# Mutating a nanobody against a bacterial PAS domain-containing protein

The starting design is a nanobody that rests all three CDR loops and part of its framework on a bacterial PAS domain-containing protein. All structures and outcomes here are computed predictions, untested by experiment.

Target sequence: MVDESVIDAFQMMWGKFPEGVMLIDKSRHILAVNAACATLGFAEGMICSKMGSPESHRGCLANKALAEQKAKFRKISMDGKEFVSFWVPVVGQDNIFLHFTVGMMVDYGICEETIEN

Starting nanobody: QVQLVESGGGLVQAGGSLRLSCAASGFTFSDYSMGWYRQAPGKQRELVAAIYSGGNPFYADFVKGRFTISRGNAKNTVYLQMNSLSVEDTAVYYCATWKQYFNSSLGETYWGQGTQVTVSS

Modelled complex:
């Protein structure tokens, strides 16, 4: 039960974001994905909590984010790489959150080196 | 380490059937969801069907009722039975699985090499 205007706003704001972003309901149904996320094979209608192994979903902060209506984040270090995952409730949508992980698809160190002075 | 090898593609007349297979290795197959995707020339790769680790399937709207995804955990193999094929089903079909990083719903997607399905009228 999500208003089409929420989906449109999601695509307007996140459609060109370089990391994968998902709009997800409390039951973990994917409501929308941006273009970057689609390249990873995620699609509307899939149940994101059933993707990957059961162990990969331990420590998910979605329920806490929704209950508190506050963004949650978690730093993950693995194989010399660092990621930050975010679970962000949507204003006015009690059971809907954004999920994305920064550092997954983009090397931000390289981006700093391209800034012209 | 992750390897996905598709087979079973080929040429078939419209209305016909094909069964695709994907042999998987390099991970604990029974713990992972598997998917079939397709890509026609000039189009983006699109989800056809997925089967979750618990065995429940998911189908894209355009293939529901004609295709059946299944898995043989003892053989580390996922299948796609395709019936009532039409020329619009012509594409390279890819097997996929998703590796998650700790506590992230996003992760790496592993793709097979693809198998060509060609449906003639």
């Amino acid at each position: 039960m999500v208003d089409e205007s929420v989906i449109d706003a999601f695509q307007m704001m996140w459609g060109k974001f370089p990391e994968g972003v998902m709009l997800i309901d409390k039951s973990r149904h994917i409501l929308a994905v941006n273009a970057a996320c689609a390249t990873l094979g995620f699609a509307e209608g899939m149940i994101c909590s059933k993707m990957g192994s059961p162990e990969s979903h331990r420590g998910c902060l979605a329920n806490k984010a929704l209950a508190e209506q506050k963004a949650k984040f978690r730093k993950i270090s693995m194989d010399g790489k660092e990621f930050v995952s975010f679970w962000v409730p949507v204003v006015g949508q009690d059971n809907i959150f954004l999920h994305f992980t920064v550092g997954m698809m983009v090397d931000y160190g390289i981006c700093e080196e391209t800034i012209e002075n | 380490q992750v390897q996905l090898v598709e087979s079973g593609g080929g040429l078939v007349q419209a209305g016909g059937s094909l069964r695709l297979s994907c042999a998987a290795s390099g991970f604990t197959f029974s713990d992972y969801s598997m998917g079939w995707y397709r890509q026609a020339p000039g189009k983006q790769r699109e989800l056809v069907a997925a089967i979750y680790s618990g065995g429940n399937p998911f189908y894209a709207d355009f293939v529901k009722g004609r295709f059946t995804i299944s898995r043989g955990n003892a053989k580390n193999t996922v299948y796609l039975q395709m019936n009532s094929l039409s020329v619009e089903d012509t594409a390279v079909y890819y097997c996929a699985t998703w590796k998650q990083y700790f506590n992230s719903s996003l992760g790496e997607t592993y793709w097979g090499q693809g198998t060509q399905v060609t449906v003639s009228s």

Numbering runs sequentially along each chain, and residues belong to the nanobody unless marked as the target's. CDR1 lies along target K50 to S53, and CDR2 covers target G45 to M51. CDR3 reaches from target F42 and M51 to the strand bearing target H99 and T101, while framework Y37 and W111 meet target G41. Each candidate is made from the running best and compared with it.

## The contacts around target M51

Y32V, in CDR1, renders the nanobody neither more nor less potent in predicted binding. Tyrosine rests against target G52 and S53, whereas valine only grazes them, suggesting that this packing contributes little. Y32 stays.

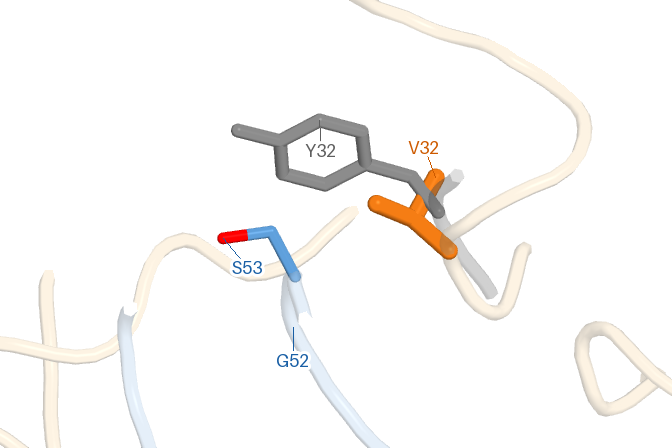
Y32V beside target G52 and S53, with the old side chain gray, the new one orange and target residues blue. Each close-up shows one of several predicted models, with close polar atoms joined by dashes; the text counts only contacts that most of the models share.

Scoring of N56G, in CDR2, places it level with the running best. Asparagine only brushes target K50, so there is probably little to lose when glycine lets go. A new hydrogen bond from Q100 to target S56 brings no net advantage, and N56 stays.

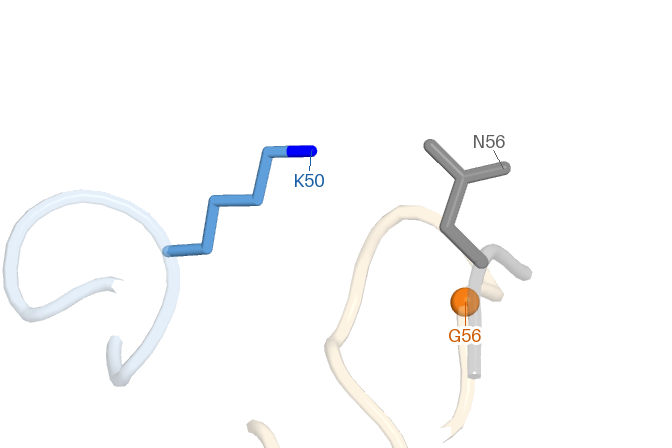
N56G near target K50.

If W98M is made in CDR3, the nanobody is predicted to bind better. Both side chains lie against target F42 and M51, but methionine trades target M46 for G41, and framework L47 gains target A43. A slimmer, flexible side chain may settle more easily into this nonpolar patch. W98M is carried forward.

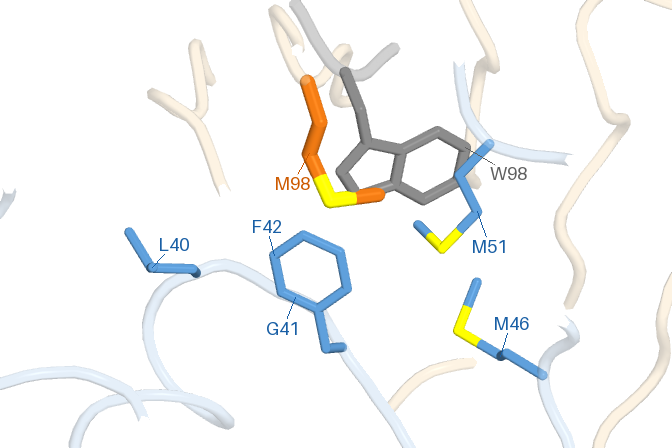
W98M among target G41, F42, M46 and M51.

The computed verdict on S33M, in CDR1, is improved binding. In the running best, serine touches target M51; methionine reaches target M46 as well. The longer nonpolar side chain plausibly buries more of these two methionines. S33M is kept.

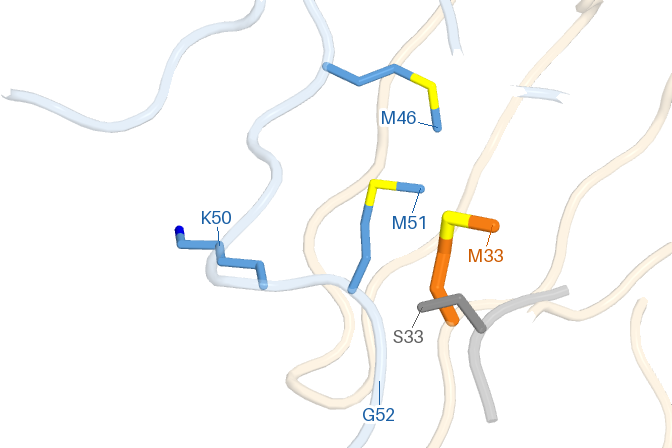
S33M beside target M46 and M51.

## The CDR2 face and the middle of CDR3

F58I/N103Q renders the nanobody far less potent in predicted binding. In CDR2, isoleucine keeps the ring's contact with target M46 but loses target G45. In CDR3, glutamine preserves the backbone hydrogen bond to target S56 and the contact with target R74, while Q100 gains a bond to the target C48 backbone. Losing the flat ring may be the cause, but the pair cannot establish that. Neither mutation is kept.

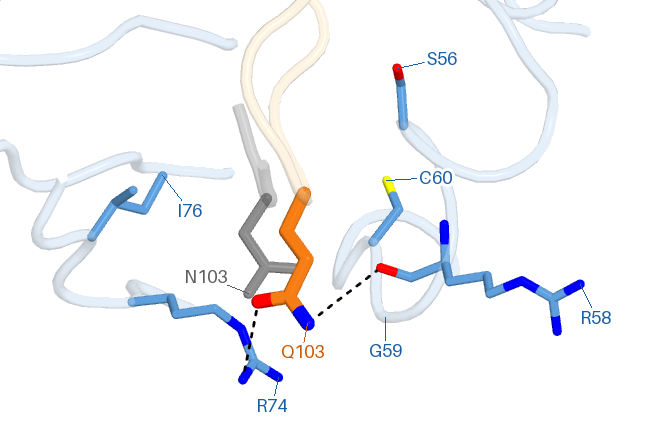
N103Q near target S56, G59 and R74.

Scoring puts Y101F, in CDR3, level with the running best. Tyrosine contacts target M78, F83 and M104, and phenylalanine retains only the first. The hydroxyl and the extra contacts appear dispensable here. Y101 stays.

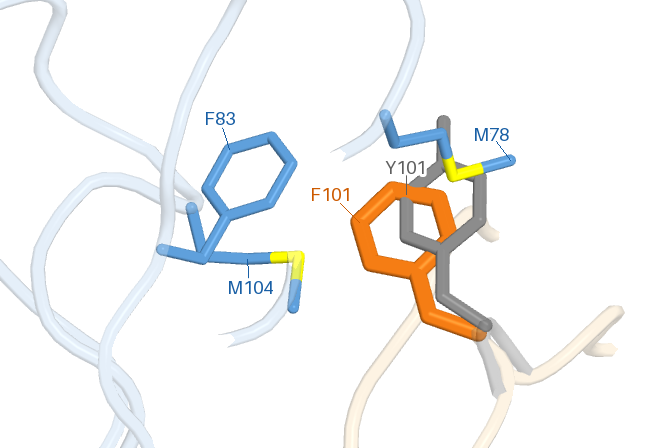
Y101F with target M78, F83 and M104.

If Y52H is made in CDR2, the nanobody is expected to bind far worse. Tyrosine hydrogen-bonds to the backbone of target I47 and leans on target K50 and M51. Histidine touches target I47 and K50 but loses both the bond and target M51, probably because it is too short. Y52 stays.

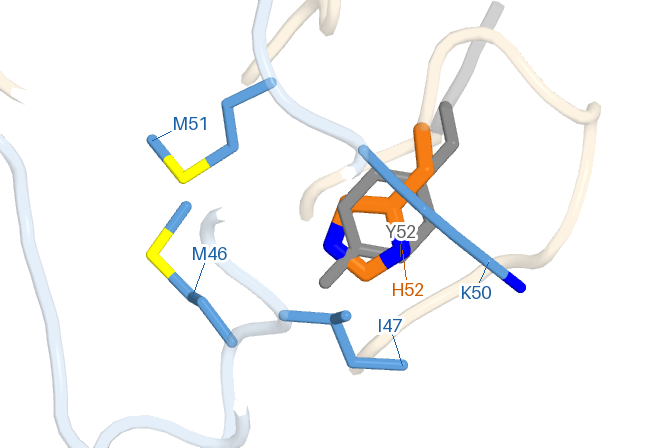
Y52H beside target I47, K50 and M51.

The predicted verdict on N103G is unchanged binding. Glycine gives up target R74 but keeps the hydrogen bond to target S56, which joins two backbones and needs no side chain. Neighboring F102 picks up target G59. N103 remains.

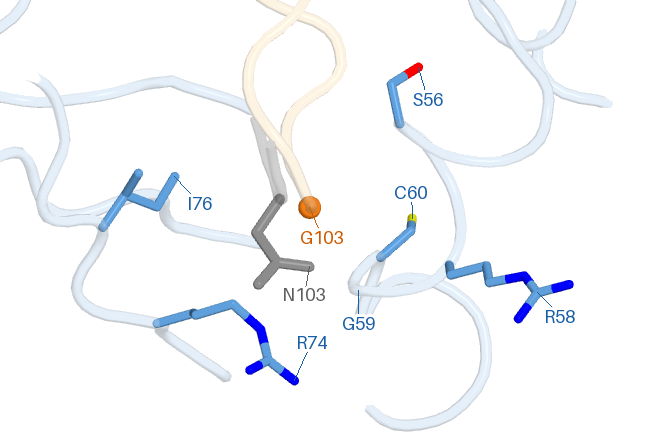
N103G near target S56, G59 and R74.

A50Y, in CDR2, renders the modelled binding far weaker. Alanine scarcely reaches target M46. Tyrosine presses against it, but F58 loses its own contact with that methionine. The large ring seems to crowd its neighbor, showing how a new contact can come at the cost of an existing one. A50 stays.

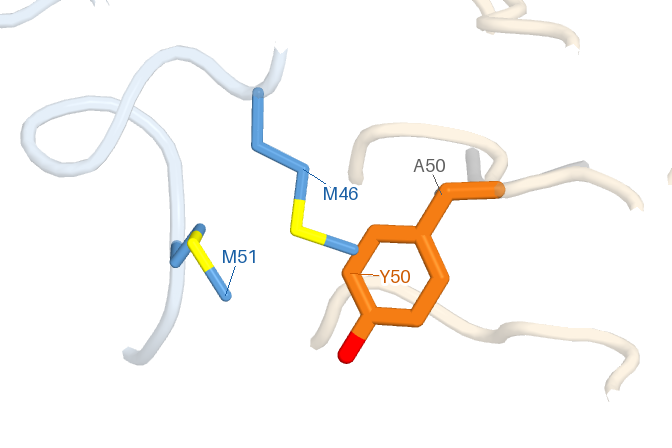
A50Y beside target M46 and M51.

## The base of CDR3

Scoring of M98E places it far below the running best. Methionine fits against target G41, F42 and M51, whereas glutamate only skims target F42, M51 and G52. Further along the loop, Q100 and F102 gain contacts, but N103 loses its backbone bond to target S56. A charge is probably costly in a nonpolar site that accepts tryptophan or methionine. M98 stays.

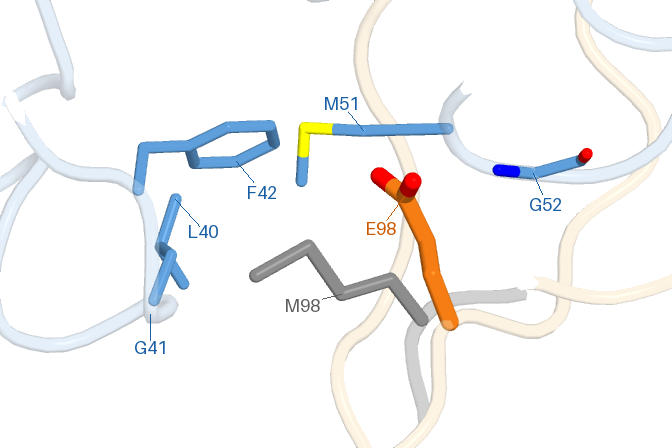
M98E among target G41, F42, M51 and G52.

If T109I is made, binding is predicted to be worse. Both side chains touch target L40, but isoleucine has no hydroxyl to bond to that residue's backbone, and W111 also loses target G41. New contacts at F102, N103 and S105 apparently do not compensate. T109 remains.

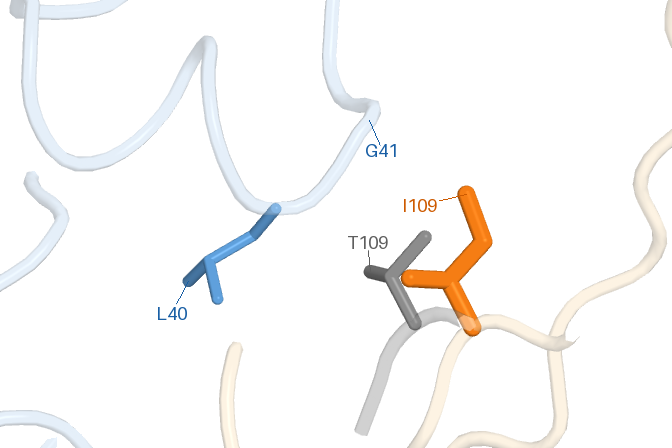
T109I beside target L40 and G41.

## Target I47 to R58, between CDR2 and CDR3

The computed verdict on Y52F/F102D is greatly reduced binding. Phenylalanine at 52 keeps target K50 but loses target M51 and the bond to target I47. At 102, a ring loosely touching target E55, S56, R58, I76 and M78 becomes an aspartate grazing target S56 and I76. The missing hydroxyl would fit the Y52H result, though the new charge may also matter. Both mutations are dropped.

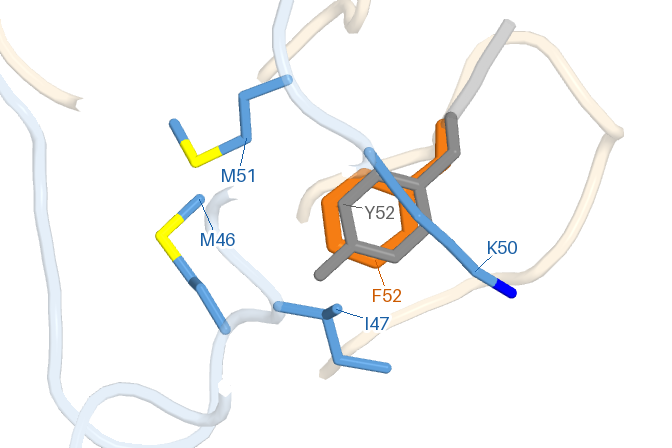
Y52F with target I47, K50 and M51.

N56D/F102G renders the nanobody more potent in predicted binding. Aspartate turns a faint contact with target K50 into a salt bridge. Glycine removes the loosely engaged ring at 102 and only brushes target S56 and H57. Charge pairing, a freer CDR3 backbone or both could explain the gain, and the two mutations go forward together.

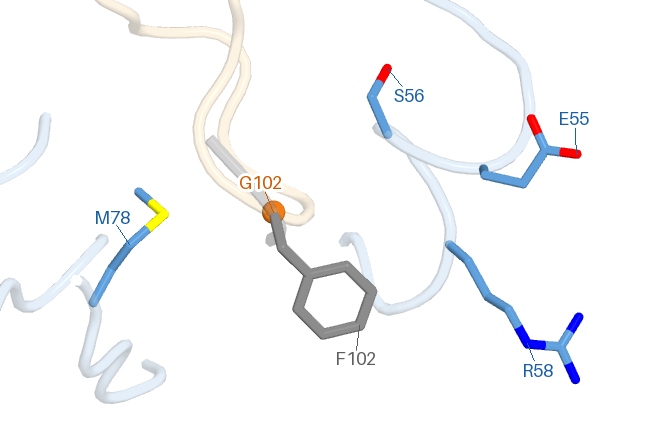
F102G near target E55, S56, R58 and M78.

Scoring places Y52K far below the running best. Tyrosine supplies the bond to target I47 and rests on target K50; with lysine, the complex cannot be modelled reliably, so new contacts cannot explain the result. Losing the ring and hydroxyl while adding positive charge near target K50 is plausibly unfavorable. Y52 stays.

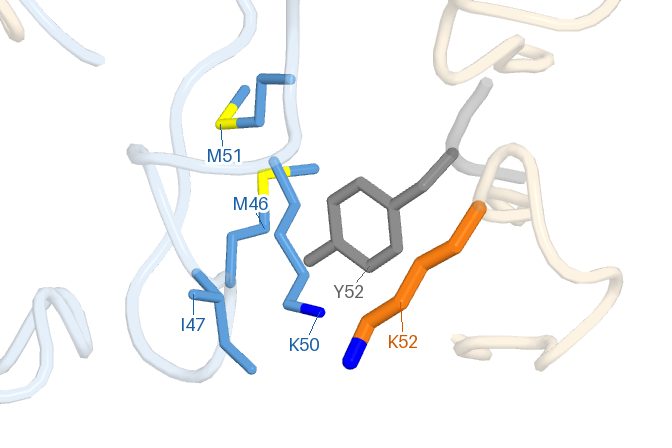
Y52K with target M46, I47, K50 and M51.

If Q100H is made in CDR3, the nanobody is expected to bind about equally well. Histidine keeps glutamine's contact with target M51 and adds a hydrogen bond to its backbone. Such a bond may merely replace one with water. Q100 remains.

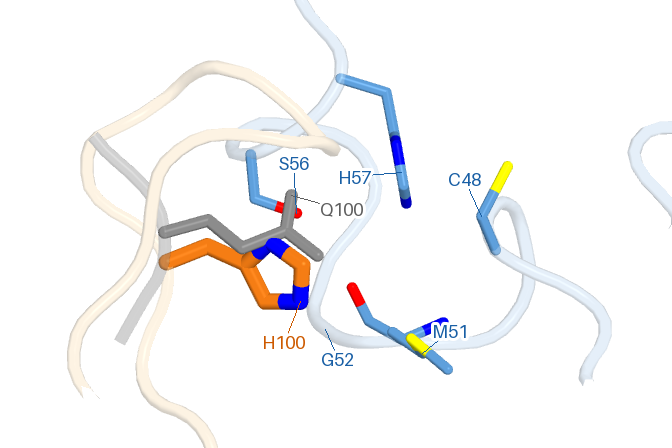
Q100H near target M51, G52 and H57.

## CDR3 at target F42 and the neighboring strands

The predicted verdict on G107A is improved binding. Glycine hardly meets target L40 and M104, while alanine sits against target F42. Elsewhere, G102 gains backbone hydrogen bonds with target G59 and C60, and Y32 gains target S53, although M98 loses target G41. The added methyl may both cover nonpolar surface and favor a better loop shape. G107A is carried forward.

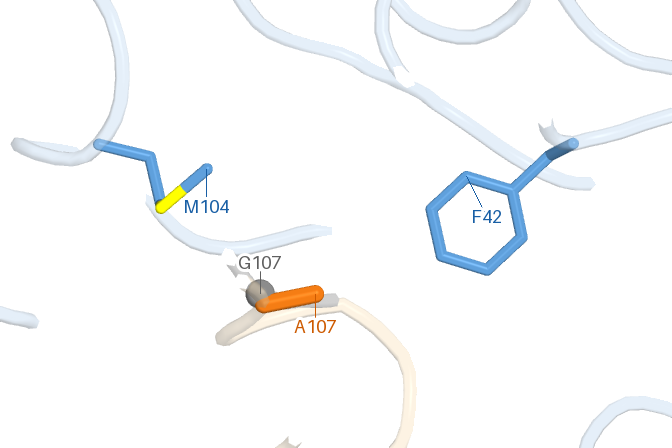
G107A with target F42 and M104.

S105I renders the modelled binding weaker. Serine hydrogen-bonds to target H99 and T101. Isoleucine still touches target H99 and F100 and adds target G20, M22 and F42, but forms none of those bonds. Y52 and M98 regain contacts, while Y32 loses target S53 and G102 loses its bonds to target G59 and C60. Extra packing seems a poor exchange for this polar network, and S105 stays.

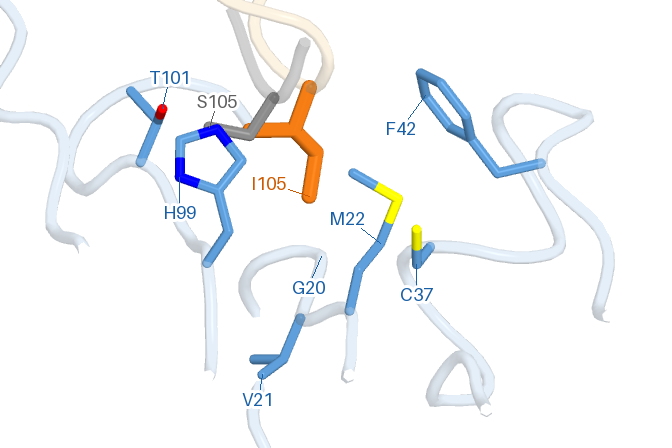
S105I among target M22, F42, H99 and T101.

## The CDR1 edge

Scoring of D31L places it level with the running best. Aspartate and leucine both make only glancing contact with target G52, S53 and P54, so the position probably lies too far out for this change to matter. D31 stays.

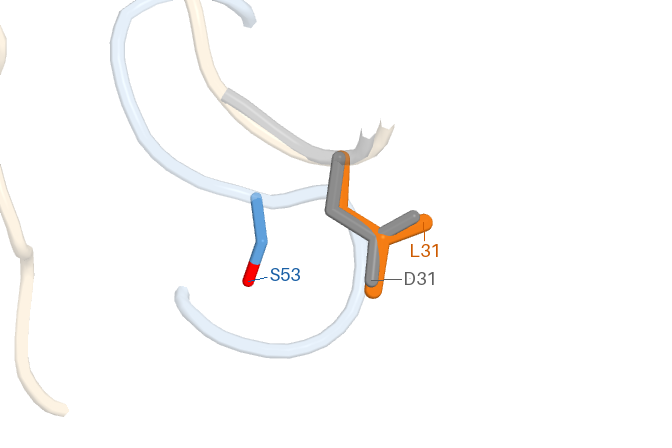
D31L beside target S53.

## The whole interface

The best design overall carries S33M/N56D/W98M/F102G/G107A. It ranks far above the start in predicted binding, and its interface is modelled with confidence.

Final nanobody: QVQLVESGGGLVQAGGSLRLSCAASGFTFSDYMMGWYRQAPGKQRELVAAIYSGGDPFYADFVKGRFTISRGNAKNTVYLQMNSLSVEDTAVYYCATMKQYGNSSLAETYWGQGTQVTVSS

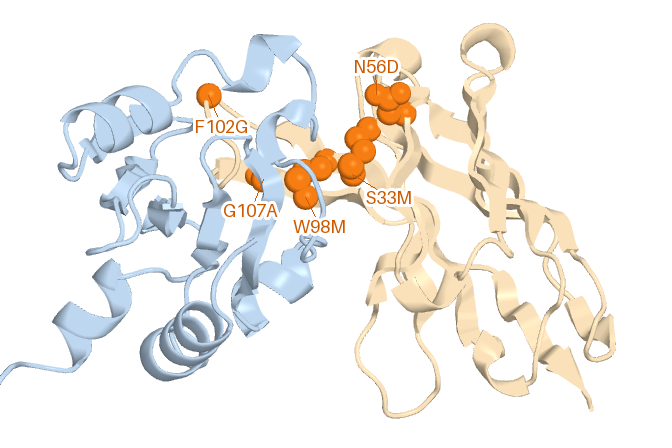
The final complex, with the target pale blue, the nanobody pale orange and side chains that differ from the start as orange spheres.

The predictions favor nonpolar side chains of the right size over target F42, M46 and M51: methionines at nanobody positions 33 and 98, and alanines at 50 and 107. Around them, they favor hydroxyls with definite partners: Y52 for the target I47 backbone, T109 for the target L40 backbone, and S105 for target H99 and T101. Aspartate at 56, facing target K50, is favored together with glycine at 102. Keeping F58 also looks prudent, though that evidence comes from a double mutation.

Positions 31, 32, 100 and 101 tolerate the substitutions tried, and 103 tolerates glycine. The predictions argue against negative charge at 98, a bulky ring at 50, replacing Y52, and trading the hydrogen bonds of S105 or T109 for nonpolar bulk.